Student: The target is a bacterial dinitrogenase iron-molybdenum cofactor biosynthesis domain-containing protein: MKIAVTATGTTPESPLDARFGRAAYFLVFDPDTKTWETVENTQNLNAAQGAGIQSAQNVIRSGARFVITGGHCGPKAFEVLRVAGVNVYSSDAPSVAEALRLFQAGELEWVESADVEGHWA

The starting minibinder is: SEEEEEEEETEEERKERKEIYESQLITADQQIRRALKYVKDPEIRRELLSKLEAFKRRVKENFNRPNRRIFREIRKEHYELMREAQRIVRKAKQ

Backbone model:
Amino acid sequence: MKIAVTATGTTPESPLDARFGRAAYFLVFDPDTKTWETVENTQNLNAAQGAGIQSAQNVIRSGARFVITGGHCGPKAFEVLRVAGVNVYSSDAPSVAEALRLFQAGELEWVESADVEGHWA
Amino acid sequence: SEEEEEEEETEEERKERKEIYESQLITADQQIRRALKYVKDPEIRRELLSKLEAFKRRVKENFNRPNRRIFREIRKEHYELMREAQRIVRKAKQ
């Protein structure tokens, strides 16, 4: 099952992008073939609205069942991912490759809900 | 509900449902085992492992039986198990 990671660049050594909905790229790892695919998401960097939903759709279209983000996933994007059965994780790892290693080791924090973590009165 | 019949589904829907079930098995196992690293009480450890095994059995029993109600129920059960595991880890790191 494929794993998508938010990325600022196109290589596994790239830093994670801090925002799910405005990530420049998703790097999608296929553990069966041990290969990476780059999913461009640059149209969502500066979108006025709908960036999170479109980013979630790009992840879903990639066939990923897991996504690792360097930061927040907005509530609309999170709901799209949740309905599609995509599990969300967060990481402060310095690179996409390191985030993947931590995920495969079971060390990353599962994201329960954007509302729970970011909900302020 | 335990006797509900299998529903019709396309090949694509069948593949997606099975992949979601597989991802739930993987993530539940990972997160419960991560939580177990922080639990010393043997009774609490047994309870967590029992919940994980019950969840795995529920998924496996329904893996080849498409049913939208059961699918939604299993997703809720998965979410609750993941939330329990996360709470344990977060409390231990305070």

Tutor: All structures and binding effects here are computer predictions, not measurements.

Student: The first round is E19N. In the binder's first helix, E19 lies against the target's R65 and forms a salt bridge with it. Does the variant hold on more tightly?

Tutor: Seemingly not; its predicted grip loosens, so the starting design remains the incumbent. N19 touches target M1 instead. The binder's E16 takes over the salt bridge to R65, but apparently that doesn't compensate.

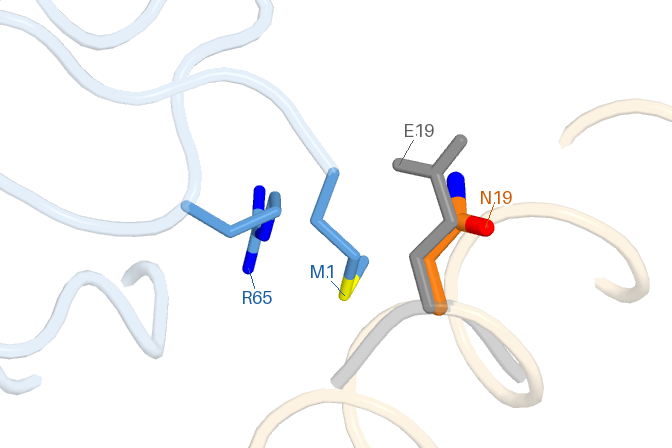
E19N beside target M1 and R65, with the old side chain gray, the new one orange and target residues blue. Throughout, dashed lines are the polar contacts of just the one model drawn; the text goes by what most predictions agree on, which may be fewer bonds.

Student: In helix 3, R90 forms a salt bridge with target E109. Is R90H expected to enhance or reduce affinity?

Tutor: It is expected to enhance it, and becomes the incumbent. H90 both hydrogen-bonds to E109 and rests against it, while the binder's R34 gains a salt bridge there. The compact ring may fit better and leave room for R34.

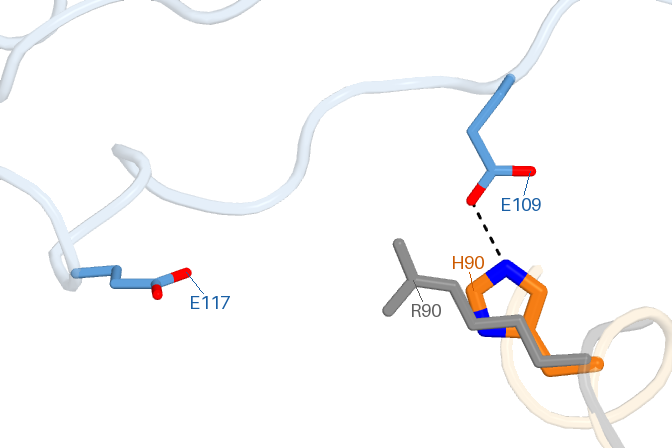
R90H with target E109 and E117.

Student: S23, in helix 1, sits against target M1 and F66 and hydrogen-bonds to N87. Does S23N make a better binder?

Tutor: No, a far worse one by prediction. N23 keeps those contacts and adds a hydrogen bond to the backbone of target R65, so the contacts don't explain the drop. Perhaps the space only suits a small side chain.

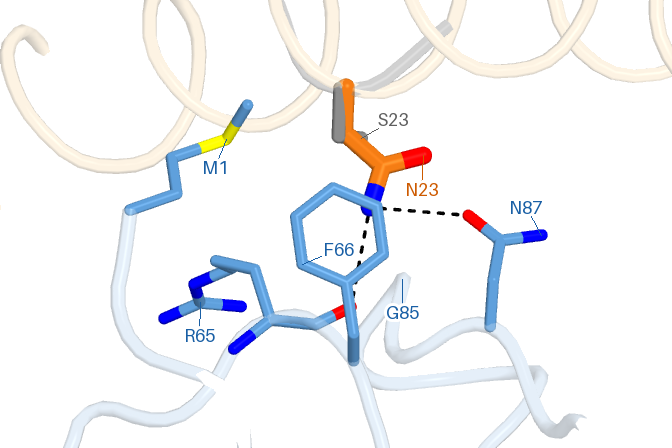
S23N among target M1, R65, F66, G85 and N87.

Student: Next come Y79E and Q86N, in helix 3. Y79 touches target W110 and E112, hydrogen-bonding to the latter; Q86 touches W110 and bonds to its backbone. Does the pair tighten the hold?

Tutor: Seemingly yes, in the model, and both carry forward. E79 still touches W110 and forms a salt bridge with target R82. N86 keeps the backbone bond and adds one to E112. These pairings plausibly outweigh the salt bridges that binder R34 and R83 lose, though this round can't credit either substitution alone.

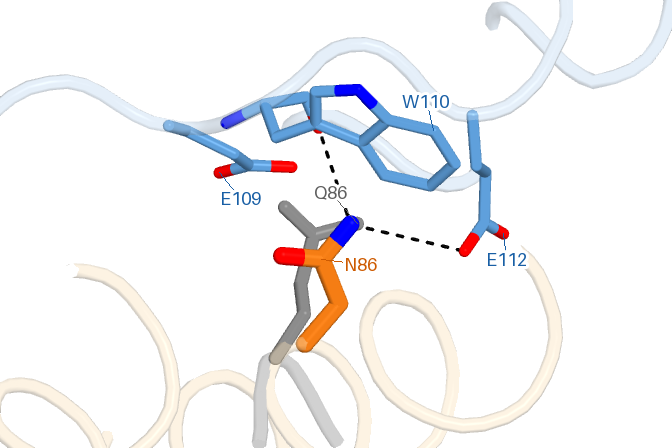
Q86N with target E109, W110 and E112.

Student: What about E79Y with N86A, replacing the residues that now pair with target R82, W110 and E112? Should affinity rise or fall?

Tutor: It is expected to fall sharply. Y79 touches W110 and E112 but lacks the salt bridge to R82, and A86 makes no lasting contact. Losing the charge pair and the hydrogen bonds together is the likely cost.

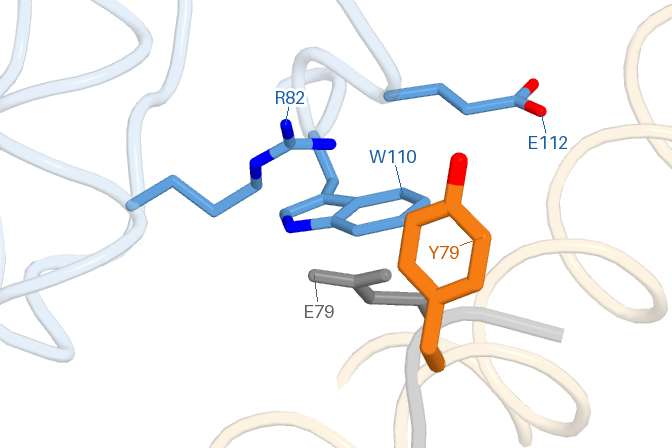
E79Y with target R82, W110 and E112.

Student: P42, in helix 2, has no consistent contact with the target. Does P42E improve the binder?

Tutor: No, it is predicted to be about the same, so P42 stays. E42 doesn't engage the target either, which is probably why.

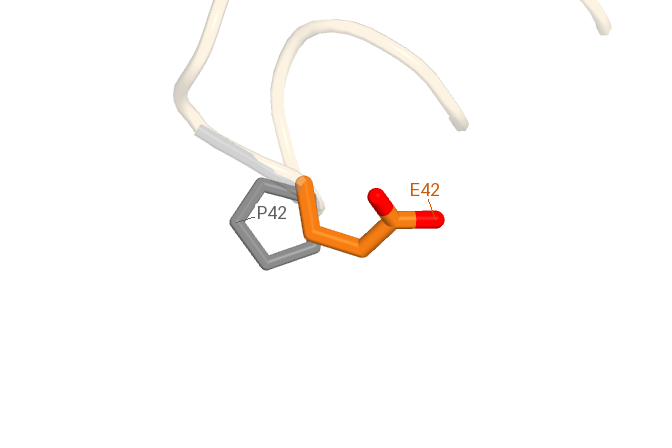
P42E, with no target residue near enough to draw.

Student: In helix 3, M82 leans on target W110, and R83 on target E112. Does a variant with M82K and R83H grip more tightly?

Tutor: Seemingly not; its computed grip loosens greatly. Both contacts survive, and K82 gains a hydrogen bond to target N87, as H83 does to E112. The contacts alone don't account for the loss. Partly burying a lysine's charge beside W110 could be costly, but either substitution might be responsible.

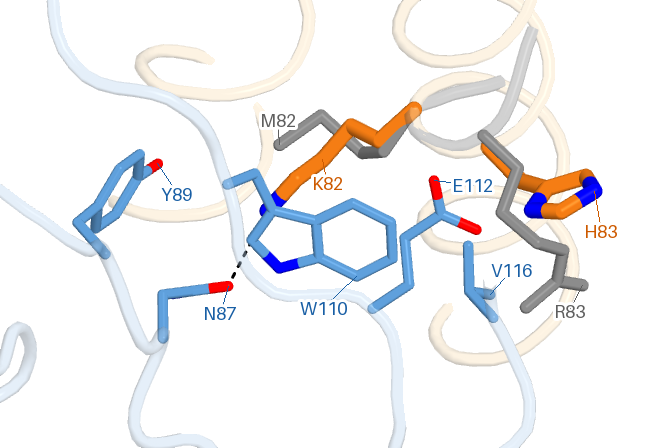
M82K and R83H with target N87, Y89, W110, E112 and V116.

Student: R34, in helix 1, lies along target E107 and E109. Is R34Y likely to be affinity-enhancing or affinity-reducing?

Tutor: It is expected to be strongly reducing. Y34 only grazes target G106 and E107, and the binder's Q31 loses its contacts with target L108 and W110. This acidic loop probably prefers a long, flexible, positive side chain to a neutral ring.

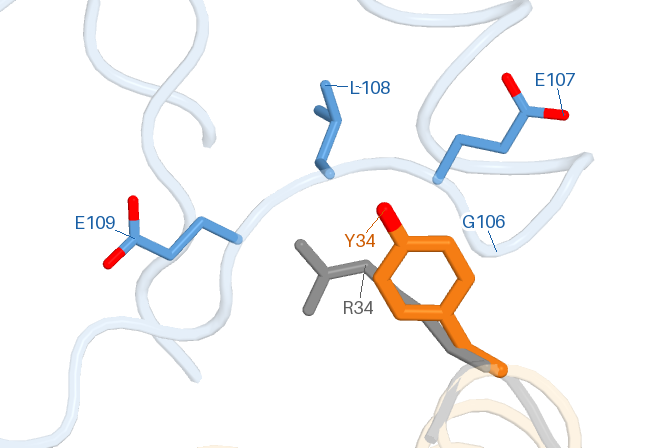
R34Y beside target G106, E107, L108 and E109.

Student: H78, in helix 3, only brushes target N87. Does H78F make this a better binder?

Tutor: Yes, it is predicted to, and it becomes the incumbent. F78 settles against target N87 and W110. Binder S23 and T27 gain hydrogen bonds to N87, although E19 loses its salt bridge. A nonpolar ring likely suits the neighboring tryptophan better than polar histidine does.

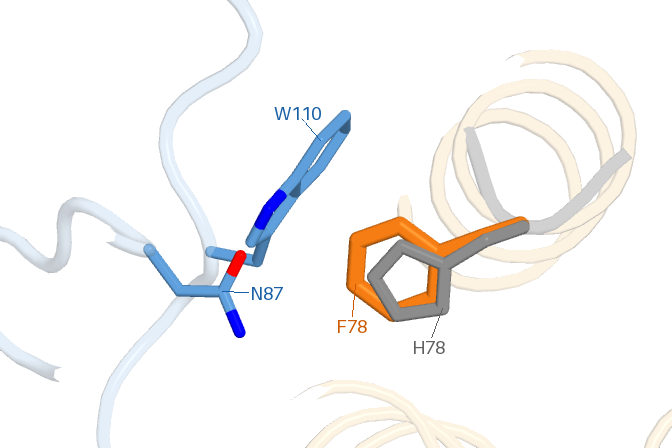
H78F with target N87 and W110.

Student: Suppose this incumbent takes E79Y and N86Q, restoring the starting residues. E79 currently contacts target R82 and W110, and N86 contacts E109, W110 and E112. Is the hold tighter?

Tutor: Seemingly not; the modelled hold is much looser. Y79 touches R82, W110 and the target's own F78, but cannot form the salt bridge. Q86 keeps the bond to W110's backbone but not the one to E112, and binder R34 loses contacts with the acidic loop. The extra packing apparently can't replace those polar links.

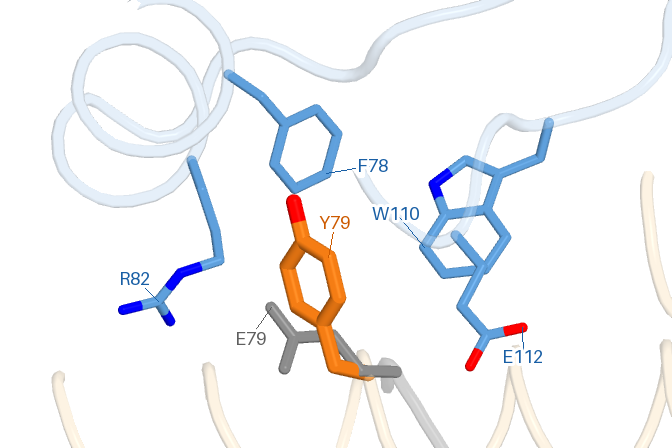
E79Y with the target's F78, R82, W110 and E112.

Student: E73, in helix 3, makes no lasting target contact. Would E73R enhance or reduce affinity?

Tutor: It is expected to do neither, and the incumbent stands. R73 also stays clear of the target, so the reversed charge presumably has little to act on.

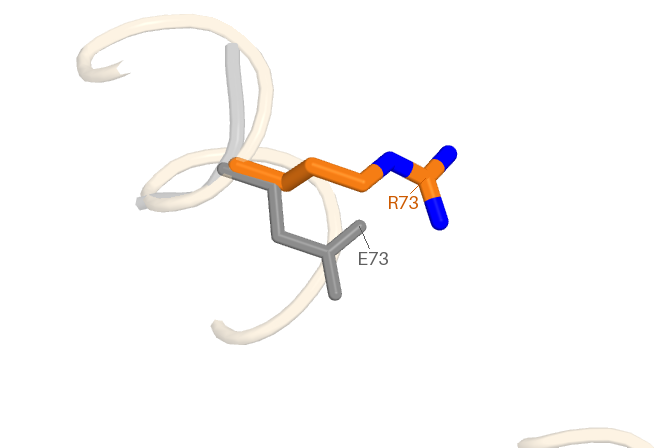
E73R, with no target residue within drawing range.

Student: K37, in helix 1, forms a salt bridge with target E107. Is the binder better with K37R?

Tutor: No, the prediction is essentially unchanged, and K37 stays. R37 makes the same bridge, suggesting that either positive side chain serves.

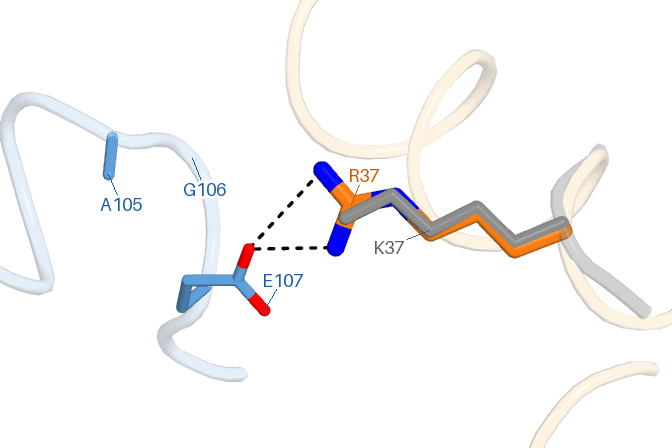
K37R with target A105, G106 and E107.

Student: In the same helix, E19 rests on target R65, and I26 on target M1 and F66. Do E19F and I26W together strengthen the grip?

Tutor: Seemingly not; the predicted grip weakens. Both rings keep the old partners, with F19 adding target M1 and W26 adding F103. However, binder I20 loses R65, and E22 and S23 lose M1. The bulkier pair may displace its neighbors, though the blame can't be divided.

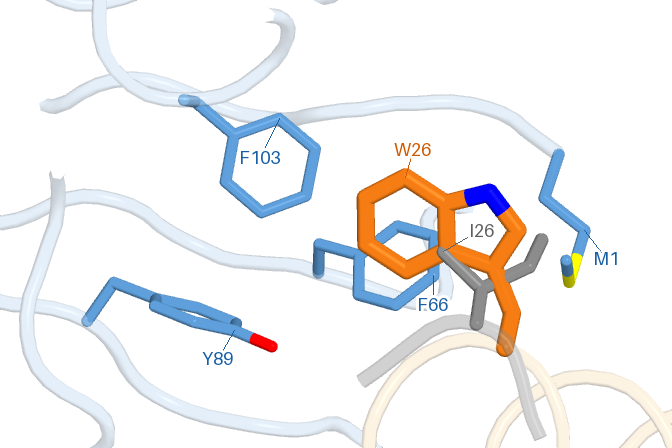
I26W with target M1, F66, Y89 and F103.

Student: Now take E79Y alone, where the glutamate touches target W110 and pairs with R82. Which way is affinity expected to move?

Tutor: Down, by prediction. Y79 touches both residues without a salt bridge, and binder F78 loses contact with W110. This isolates position 79 and suggests its negative charge matters. The drop is larger when N86Q accompanies it on the same incumbent, so N86 probably contributes too.

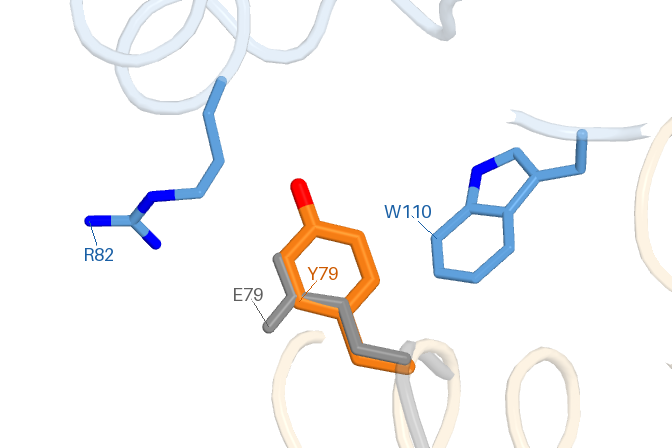
E79Y with target R82 and W110.

Student: R34 bonds to the backbone of target E107 and forms a salt bridge with E109, while N86 bonds to target W110 and E112. Do R34K and N86Q make a better binder?

Tutor: No, a much worse one in the model. Each keeps its backbone hydrogen bond, but K34 loses E109, and Q86 loses E109 and E112. Even conservative substitutions alter reach and bonding geometry, which may matter at either position or both.

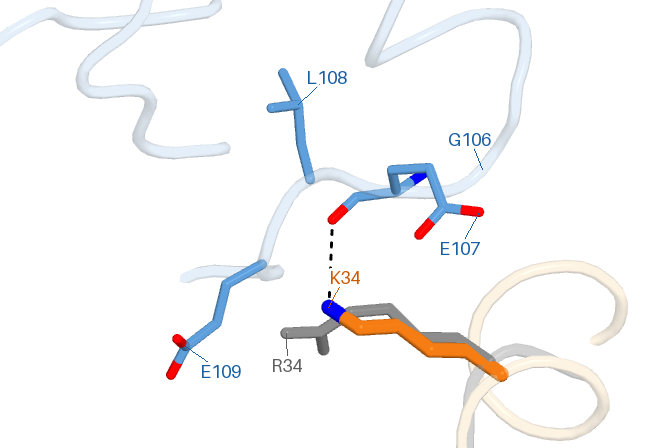
R34K with target G106, E107, L108 and E109.

Student: In helix 1, E16 skims target R65 and A84, and E22 lies against target M1. Does the variant with E16V and E22Q hold on more tightly?

Tutor: Seemingly not; its computed grip stays similar, and neither is kept. V16 hardly reaches R65, and Q22 still touches M1. Neither negative charge appears essential.

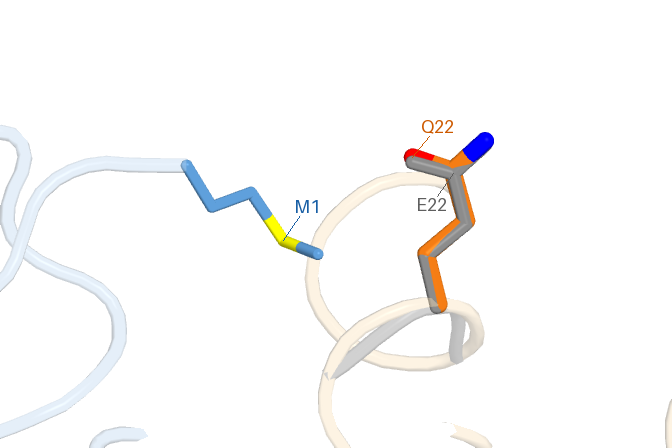
E22Q beside target M1.

Student: T27, in helix 1, hydrogen-bonds to target N87 and Y89 and touches W110. N86 has its bonds to target W110 and E112. Are T27N and N86M together enhancing or reducing?

Tutor: They are expected to reduce affinity greatly. N27 touches target F66, N87 and Y89 but bonds only to Y89. M86 lies against E109 and E112 with neither hydrogen bond, and binder Q31 and F78 each lose an interaction with W110. A disrupted network around W110 is a plausible cause, with neither substitution isolated.

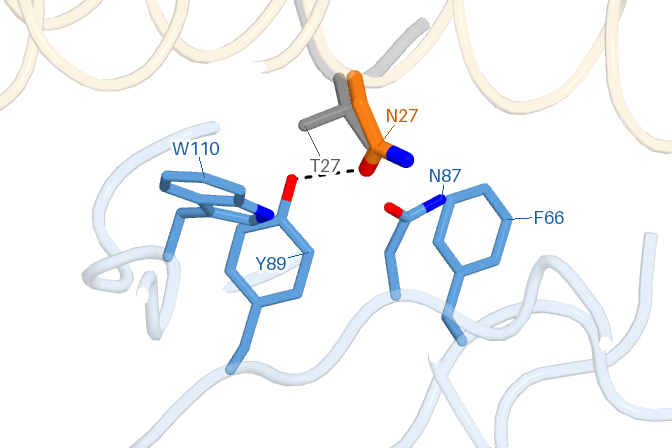
T27N with target F66, N87, Y89 and W110.

Student: I26 sits against target M1 and F66. Does I26F improve binding?

Tutor: No, predicted binding is about the same, so I26 stays. F26 keeps F66 and exchanges M1 for target F103, apparently an even trade.

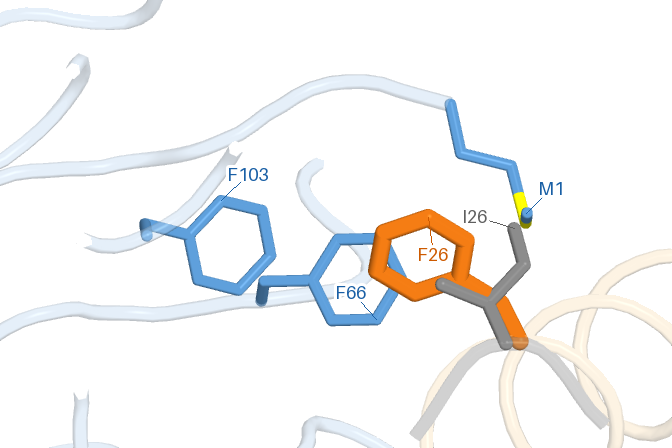
I26F with target M1, F66 and F103.

Student: Which design comes out best overall?

Tutor: The one carrying R90H, Y79E, Q86N and H78F. It is predicted to bind far better than the start, with a confidently modelled interface. Its sequence is: SEEEEEEEETEEERKERKEIYESQLITADQQIRRALKYVKDPEIRRELLSKLEAFKRRVKENFNRPNRRIFREIRKEFEELMREANRIVHKAKQ

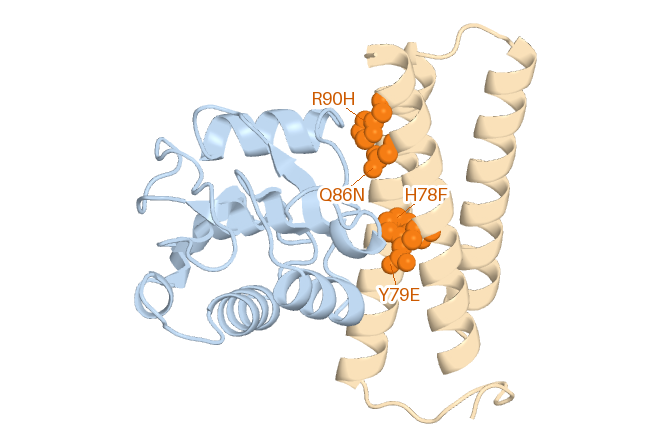
The final complex, with the target pale blue, the binder pale orange and side chains that differ from the start as orange spheres.

Student: So what does this target want from a binder?

Tutor: The predictions favor nonpolar packing on target W110, surrounded by well-placed polar partners. In helix 3, F78 and M82 supply the packing, and a negative E79 pairs with target R82. The short amide of N86 bonds to W110's backbone and E112, while histidine at 90 suits target E109.

In helix 1, they favor keeping a small serine at 23, threonine at 27 near target N87 and Y89, and glutamate at 19 beside target R65. The target's acidic loop takes arginine at 34 and either lysine or arginine at 37. Position 26 accepts isoleucine or phenylalanine, and the substitutions tried at 16, 22, 42 and 73 matter little.

They argue against asparagine at 19 or 23 and tyrosine at 34 or 79. Replacing T27, M82, R83 or N86, or putting large rings at both 19 and 26, also looks unfavorable, though that evidence comes only from paired substitutions. An added hydrogen bond or a larger contact surface doesn't by itself mean tighter predicted binding.